# A nanobody against a bacterial thioesterase

An aspartate stands out on one helix of the target, a thioesterase from Gammaproteobacteria. Around it lie glutamines, a small alanine and a phenylalanine, with a lysine and a leucine from another helix nearby. The binder is a 114-residue nanobody, numbered sequentially rather than by an antibody scheme. Every structure and every verdict on binding here comes from a prediction model, and none is measured.

Target sequence: MDALGHLNNVVYYRYAETARIHYLEKLGMFNKQSFLVLAQASCKYILPVVYPETLQIGVRCKKIGTTSIVFEYLFYSQQQQKTVATAQAVVVNLDKETNKSKPWSEQQRQDVFALEQTVNHIPEH

Starting nanobody: QVQLVETGGGLVQPGGSLRLSCTASGFTVGLYTMTWYRQAPGKQRELVAVILSRSGATNYTDSVRGRFTISRDNTKNMVYLQMNSLKPEDTAVYYCNVFGRDSWGQGTQVTVSS

The predicted pose of the binder on its target:
């Protein structure tokens, strides 16, 4: 909480990071030959959040490019019954040996599409 | 040649359970994202569950989450769908497939009625 009793903006980025890590772990994208870097992050604050509130955090793949994924986040307040913030983040797949961008494998891409289809979503590609 | 044969369907009462089996040949199920779909009369085929190729992680559509479980047995080259707390709305022909493949087996009929 910030000095005014509202949820601090930095905490939204922390929540988004936790959700993104969980999503990537589910896809098995953490491995020894590559690493993932955060290239961009943004958050849009719609409604203030005060203590005590329970936030549900949704994460999905908005777009999967050749070497990148754009994540989209939705923060939903149980108390307010409304979306209180949204966010986006861009993650890039890098080769650990060359430090250059590395394409997602076809298998990685199919796993993303399969996971997203369970919520009737087709990422841009 | 890729083949997928679904078995284990039948007639059950609401609240009952069934276990569907998918026998695969011509490929190794553990290397692919495997799915279960269902199609009710007069409706489009819909995804039910996935098991991801890399992690083996599973996911479900909201209509079946908490009631259905997808699993695989790589030594037998099989995929399963355990269906619990069945509802009349679950009545459909169930198909297993490789995600993204547009060739379907005969499926197995599941009917939930009192």
């Amino acid at each position: 909480m910030d000095a005014l009793g509202h949820l601090n903006n930095v905490v939204y980025y922390r929540y988004a990071e936790t959700a993104r890590i969980h999503y990537l772990e589910k896809l098995g994208m953490f491995n020894k030959q590559s690493f993932l870097v955060l290239a961009q992050a943004s958050c849009k604050y719609i409604l203030p959040v005060v203590y005590p509130e329970t936030l549900q955090i949704g994460v999905r793949c908005k777009k999967i490019g050749t070497t990148s994924i754009v994540f989209e986040y939705l923060f939903y307040s149980q108390q307010q019954q409304k979306t209180v913030a949204t966010a986006q983040a861009v993650v890039v797949n890098l080769d650990k040996e060359t430090n250059k961008s590395k394409p997602w494998s076809e298998q990685q891409r199919q796993d993303v599409f399969a996971l997203e289809q369970t919520v009737n979503h087709i990422p841009e590609h | 040649q890729v083949q997928l044969v679904e078995t284990g369907g039948g007639l059950v009462q609401p609240g009952g359970s069934l276990r569907l089996s998918c026998t695969a040949s011509g490929f190794t199920v553990g290397l692919y994202t495997m799915t279960w779909y269902r199609q009710a009369p007069g409706k489009q085929r819909e995804l039910v569950a996935v098991i991801l190729s890399r992690s083996g992680a599973t996911n479900y559509t909201d209509s079946v989450r908490g009631r259905f479980t997808i699993s695989r047995d790589n030594t037998k080259n099989m995929v399963y769908l355990q269906m619990n707390s069945l509802k009349p709305e679950d009545t459909a022909v169930y198909y297993c497939n490789v995600f993204g493949r547009d060739s379907w087996g005969q499926g197995t009929q599941v009917t939930v009625s009192s």

The site spans target residues 25–28 and 107–118, and the aspartate is D111. All substitutions are in the binder. Initially, binder T33 and S53 hydrogen-bond to D111, binder L52 rests against target L27 and D111, and binder F99 lies over target F113, A114 and Q117. Positions 31 and 33 belong to CDR1, 50–59 to CDR2, and 99–101 to CDR3. Each mutant is compared with the working design, the best so far, which changes only where stated.

## The surface around target D111

Q: What does T33→S + L52→G + A57→K do to the starting nanobody?

A: It is computed to be strongly unfavorable, and no reliable pose emerges. Glycine removes the side chain that met target L27 and D111, while lysine puts a positive charge beside target K26. Serine could still bond to D111, so the other changes are likelier culprits.

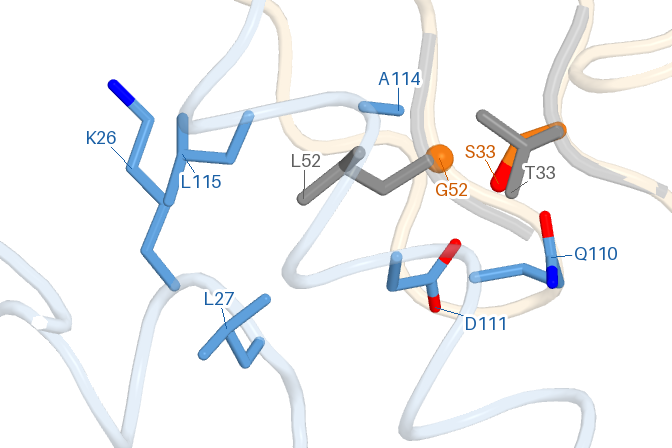
L52→G and T33→S overlaid on the earlier pose near target L27 and D111, with old side chains gray, new ones orange and target residues blue. Throughout, dashed lines are the polar contacts of just the one model drawn; the text counts only contacts that most of the models share.

Q: How does L31→I + L52→F + F99→Y fare?

A: This mutant is computed to be favorable and becomes the working design. F52 keeps the leucine's contacts and also reaches target A114 and L115, plausibly because a broad ring covers more nonpolar surface. Y99 hydrogen-bonds to target Q117 and the F113 backbone, and binder T33 gains a bond to Q107. In exchange, position 31 loses its backbone bond to Q107 and binder S53 its bonds to D111. No one substitution can take the credit.

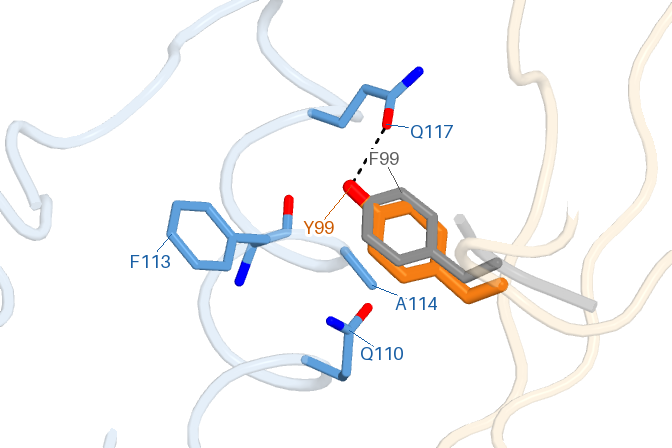
F99→Y beside target Q110, F113, A114 and Q117.

## Binder positions 52 and 99 and their neighbors

Q: What follows from F52→L + Y99→L?

A: A strongly unfavorable prediction, with no dependable pose. Both aromatic rings give way to leucine, which probably covers too little of the target helix around A114.

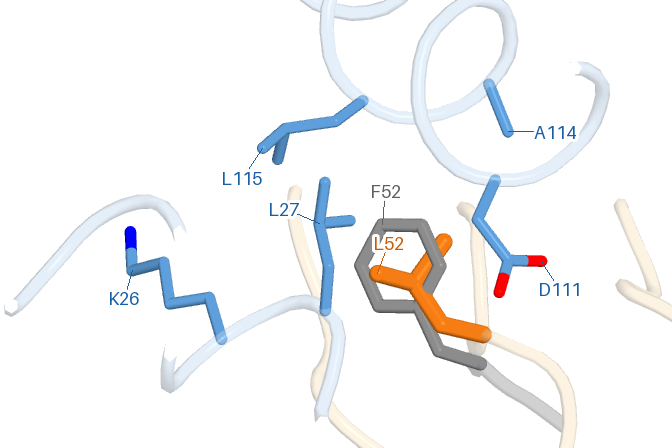
F52→L near target L27, D111, A114 and L115.

Q: What about T33→V + F52→Y + T58→V?

A: The model rates it highly unfavorable and cannot place it reliably. V33 lacks the hydroxyl that bonded to target Q107 and D111, while Y52 brings a hydroxyl toward a largely nonpolar patch. Either could hurt. Binder T58 had only grazed target K26.

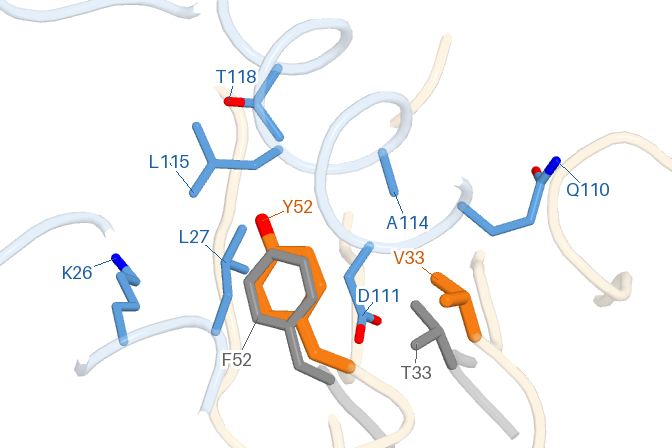
F52→Y and T33→V near target L27, D111 and L115.

Q: How does F52→H + S53→K + Y99→F compare?

A: It is computed to be very unfavorable, and its pose is uncertain. Histidine is smaller and more polar than phenylalanine, so it may suit target L27 and L115 poorly. K53 might have paired with D111, but nothing shows that it does, and F99 lacks the tyrosine's hydrogen-bonding group.

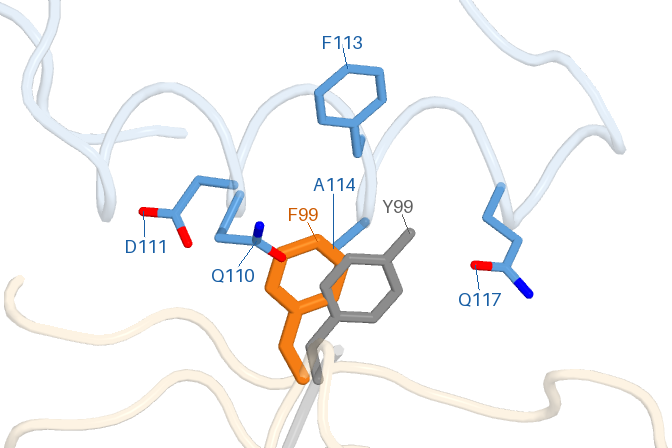
Y99→F overlaid on the earlier pose near target Q110, F113 and Q117.

Q: What is the effect of F52→L + Y99→F + R101→D?

A: Strongly unfavorable, by computation. L52 retains target L27 and D111 but lets go of A114 and L115. F99 stays over F113, A114 and Q117 without the tyrosine's bonds, though some starting contacts return elsewhere. Binder position 101 makes no lasting contact either way, so any effect of its charge reversal is unexplained by contacts.

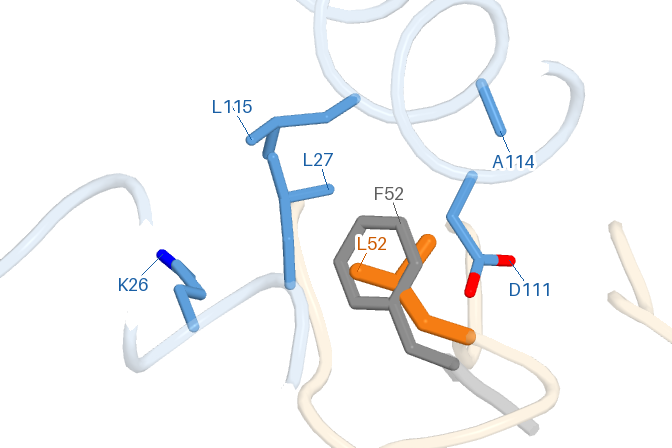
F52→L beside target L27, D111, A114 and L115.

Q: What happens with F52→P + S53→D + S55→H?

A: The computed effect is heavily unfavorable, leaving no trustworthy pose. Proline removes the aromatic ring and constrains CDR2, while D53 sets a negative charge near target D111. Histidine replaces the small serine that bonded to the target K26 backbone.

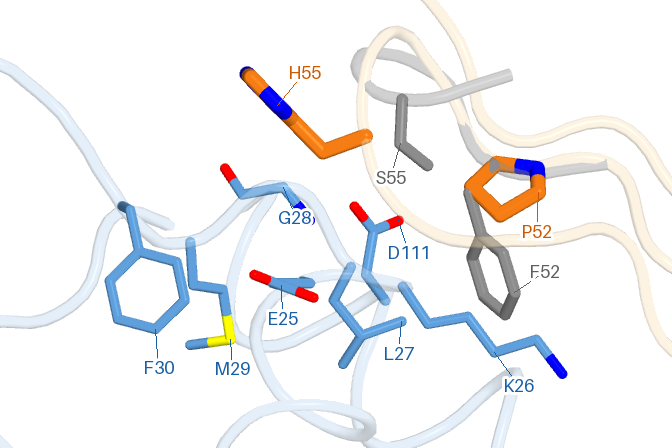
F52→P and S55→H overlaid on the earlier pose near target K26, L27 and D111.

Q: How is S55→W + Y99→L + G100→A judged?

A: It is computed to be far less favorable, with no settled pose. Tryptophan may crowd the target backbone at K26, where serine made a bond. Leucine gives up the ring beside target F113, and alanine may restrict a CDR3 turn that glycine allowed.

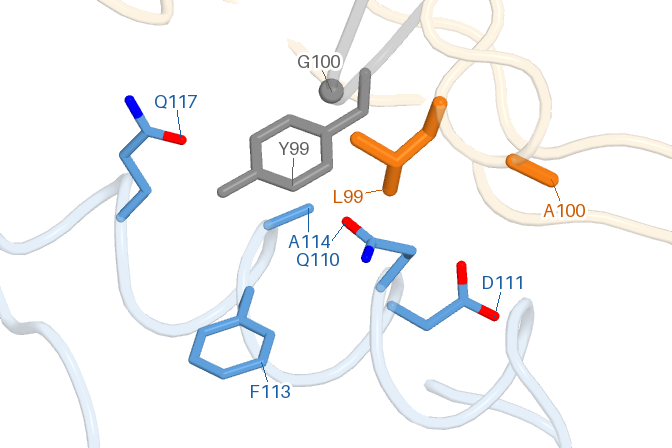
Y99→L and G100→A near target Q110, F113 and A114.

Q: What does I31→G + S53→L + Y99→R bring?

A: An unfavorable prediction. R99 hydrogen-bonds to target Q110 and Q117 and still touches A114, but leaves F113. G31 and L53 only brush Q107, and binder T33 loses its bond to that residue. Bonds to exposed glutamines may not repay the loss of ring contact.

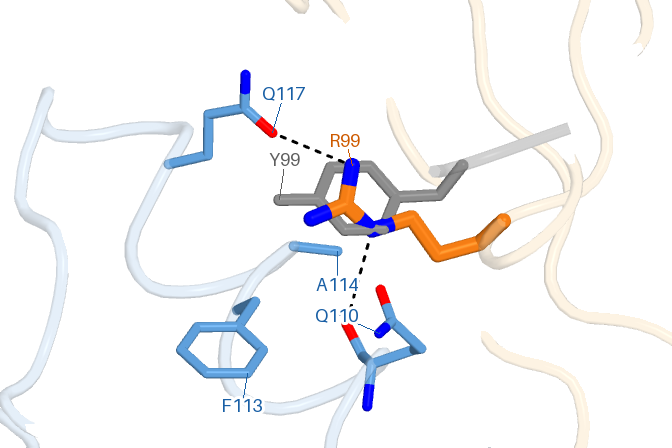
Y99→R beside target Q110, F113, A114 and Q117.

Q: Where does F52→L + S55→G + G100→Y land?

A: On the unfavorable side, as computed. Leucine again falls short of target A114 and L115, and G55 loses the bond to the K26 backbone. Y100 settles against target Q110 and binder V50 meets A114 and T118, but these gains apparently do not compensate.

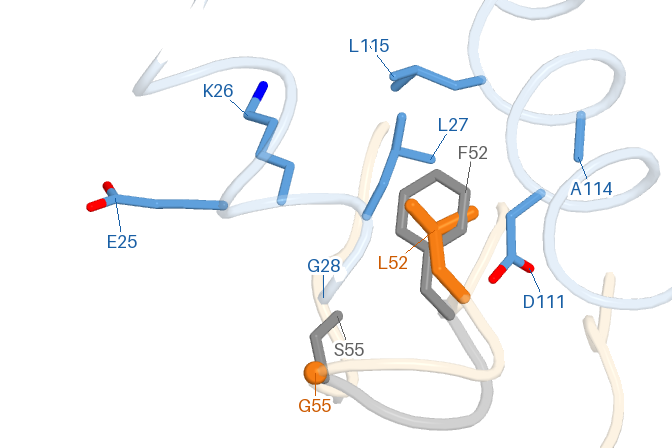
F52→L and S55→G near target K26, L27 and L115.

Q: What comes of F52→S + Y99→F + G100→S?

A: The mutant is computed to be sharply unfavorable and cannot be positioned with confidence. A small, polar serine probably leaves target L27 and L115 uncovered. The CDR3 changes, which remove one hydroxyl and add another, are chemically milder.

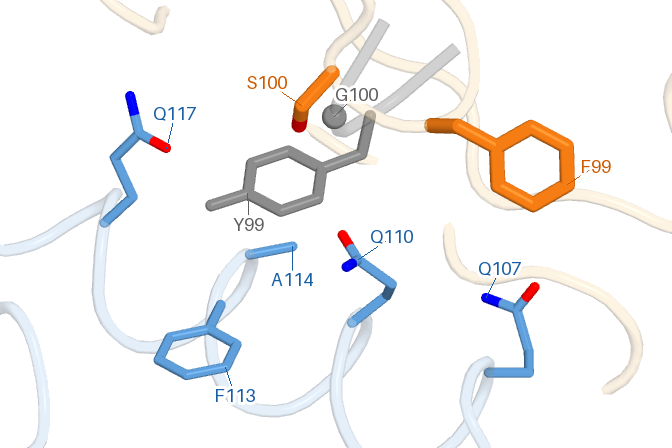
Y99→F and G100→S overlaid on the earlier pose near target Q110, F113 and Q117.

Q: How does the model treat A57→L + Y99→D?

A: As strongly unfavorable, without a reliable pose. Aspartate puts a short, charged side chain where a ring lay over target F113 and A114. Leucine may also be too large for alanine's place against target K26.

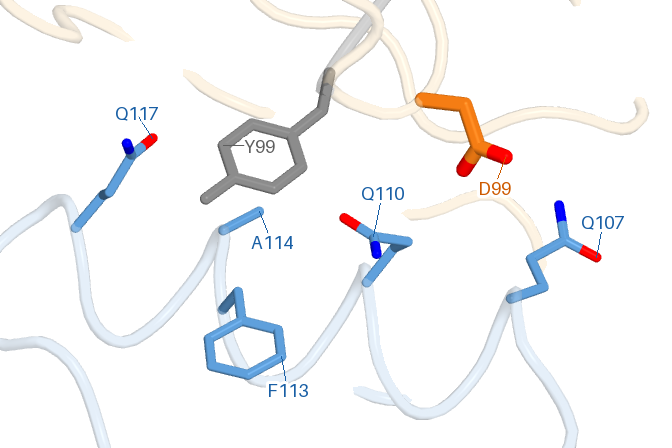
Y99→D near target Q110, F113, A114 and Q117.

## The target helix from Q107 to Q117

Q: What is the result of I31→S + R54→I + Y99→F?

A: It is computed to be favorable, and this mutant becomes the working design. R54 had no stable contact, whereas I54 nestles against target G28, Q107 and Q108 and bonds to D111 through its backbone. S31 makes a backbone bond to Q107, binder S53 regains a bond to D111, and binder Y37 bonds to Q117. F99 lies along Q110, F113, A114 and Q117, so the tyrosine hydroxyl appears dispensable here. I54 is a plausible source of the gain, but it is not tested alone.

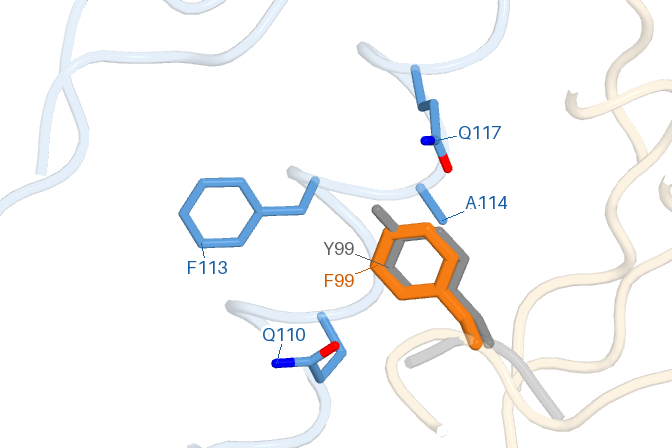
Y99→F beside target Q110, F113, A114 and Q117.

Q: What does F52→N + S53→K do?

A: The prediction is very unfavorable, and the pose is unresolved. F52 now spans target K26, L27, D111, A114 and L115, a surface that polar asparagine is unlikely to cover. Lysine also displaces the serine that bonded to D111, and opposite charge alone does not ensure a fit.

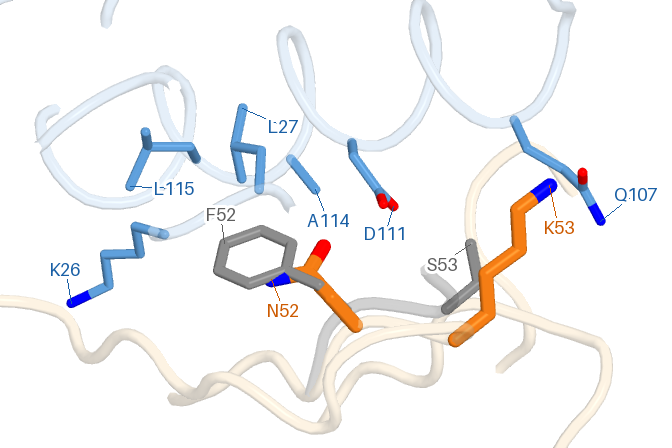
F52→N and S53→K overlaid on the earlier pose near target L27, Q107 and D111.

Q: How does A57→V + F99→W perform?

A: It is computed to be strongly unfavorable. W99 keeps the phenylalanine's contacts and adds hydrogen bonds to target Q110, and V57 still touches K26. However, binder F52 and T58 lose their hold on K26, and Y37 loses its bond to Q117. The extra bulk may shift the nanobody, though the contacts do not fully explain so large a drop.

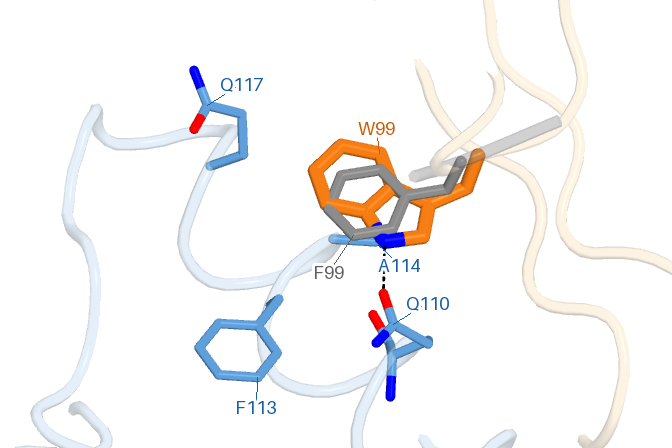
F99→W beside target Q110, F113, A114 and Q117.

Q: What is the verdict on S53→V + G100→R?

A: Favorable, by computation, so both substitutions enter the working design. V53 gives up the serine's side-chain bond but bonds to target D111 through its backbone and leans on Q107. R100 reaches F113, which glycine did not, and arginine's long chain and flat charged end can suit an aromatic neighbor. Either addition may outweigh the lost bond from binder Y37 to Q117.

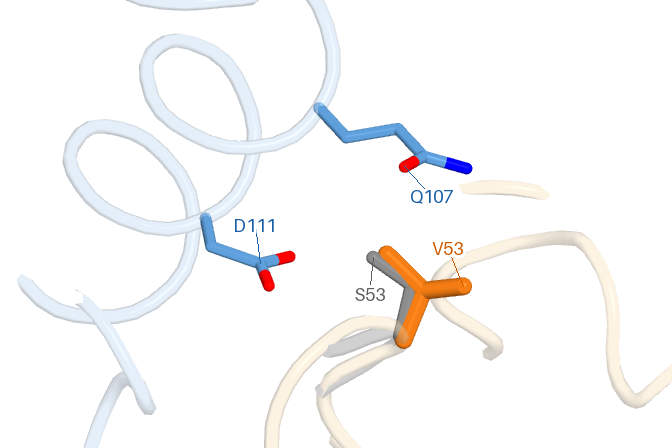
S53→V beside target Q107 and D111.

## CDR2 and CDR3 across both target helices

Q: What happens with V50→G + F52→L + T58→S?

A: This combination is computed to be unfavorable. L52 keeps only target D111, losing K26, L27, A114 and L115, and G50 gives up light contact with A114 and T118. S58 preserves the backbone bond to K26, so thinner nonpolar coverage is the likelier cause.

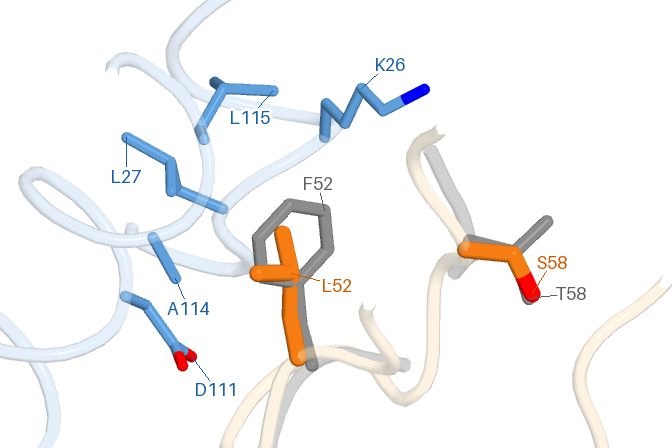
F52→L and T58→S near target K26, L27, D111 and L115.

Q: How does S31→N + F99→D + R100→V turn out?

A: Far less favorable in the model, with no credible pose. Both side chains that met target F113 are replaced, one by a charged group ill suited to that ring. S31 had only skimmed Q107, so its replacement probably matters less.

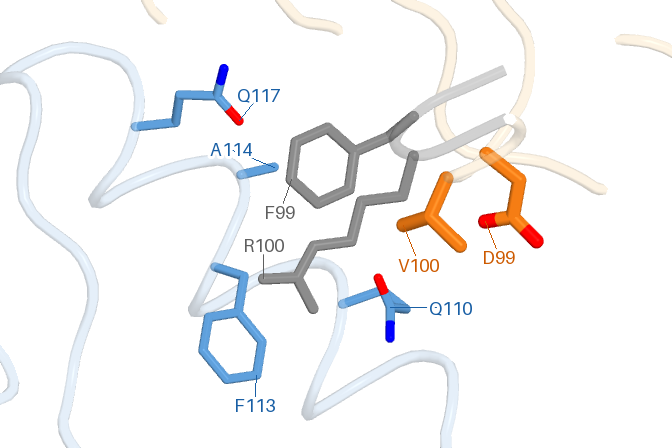
F99→D and R100→V overlaid on the earlier pose near target F113, A114 and Q117.

Q: What about F52→I + V53→I + S55→R?

A: It is computed to be strongly unfavorable, and its placement is unreliable. Isoleucine at 52 is nonpolar but lacks the ring's reach. Arginine brings bulk and positive charge to where serine bonded to the target K26 backbone and touched L27. The change at 53 is conservative by comparison.

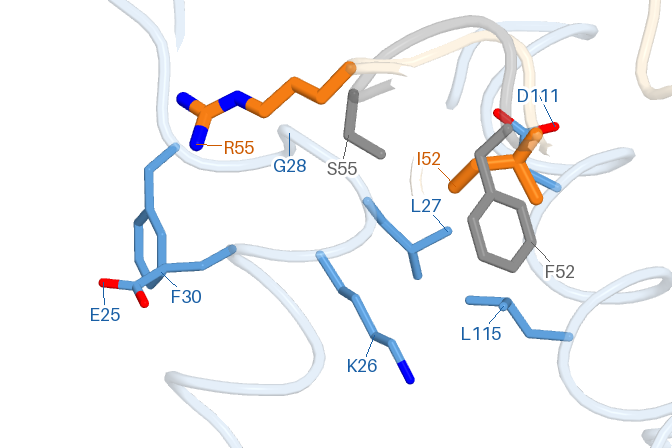
F52→I and S55→R near target K26, L27 and D111.

## The whole interface

The best design overall is the S53→V + G100→R mutant. It differs from the start by L31→S + L52→F + S53→V + R54→I + G100→R, is computed to be far more favorable, and has a confidently predicted interface.

Final nanobody: QVQLVETGGGLVQPGGSLRLSCTASGFTVGSYTMTWYRQAPGKQRELVAVIFVISGATNYTDSVRGRFTISRDNTKNMVYLQMNSLKPEDTAVYYCNVFRRDSWGQGTQVTVSS

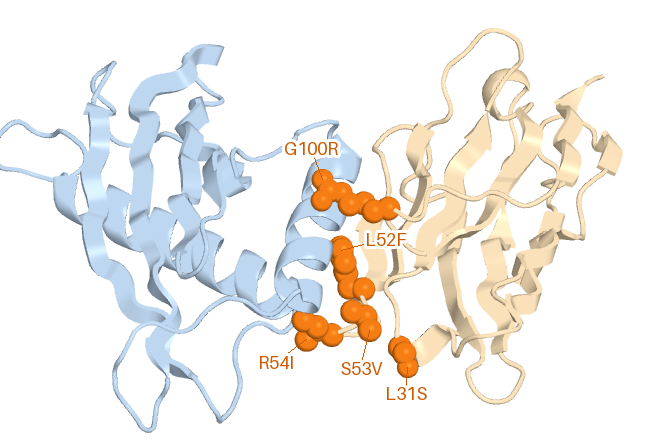
The final complex, with the target pale blue, the binder pale orange and side chains that differ from the start as orange spheres.

Because substitutions always come in groups, preferences at single positions are inferences. The predictions favor phenylalanine at binder position 52, bridging target K26 and L27 to D111, A114 and L115. Every mutant that replaces it fares worse. At binder 99 they favor phenylalanine or tyrosine over target F113 and A114, with arginine at 100 alongside.

Target D111 is best met by neutral hydrogen-bond partners: the hydroxyl of binder T33 and the backbone at 53 and 54, where valine and isoleucine also lie against target Q107. Small residues at binder 55 and 57 suit the K26 edge, with serine at 55 bonding to the target backbone. Binder L47, N59 and T61, never varied, cover target T118.

The predictions argue against small or polar residues at binder 52, charge at 99, lysine or aspartate at 53, and bulk at 55 or 57. Extra hydrogen bonds to the target's glutamines do not by themselves make a more favorable design.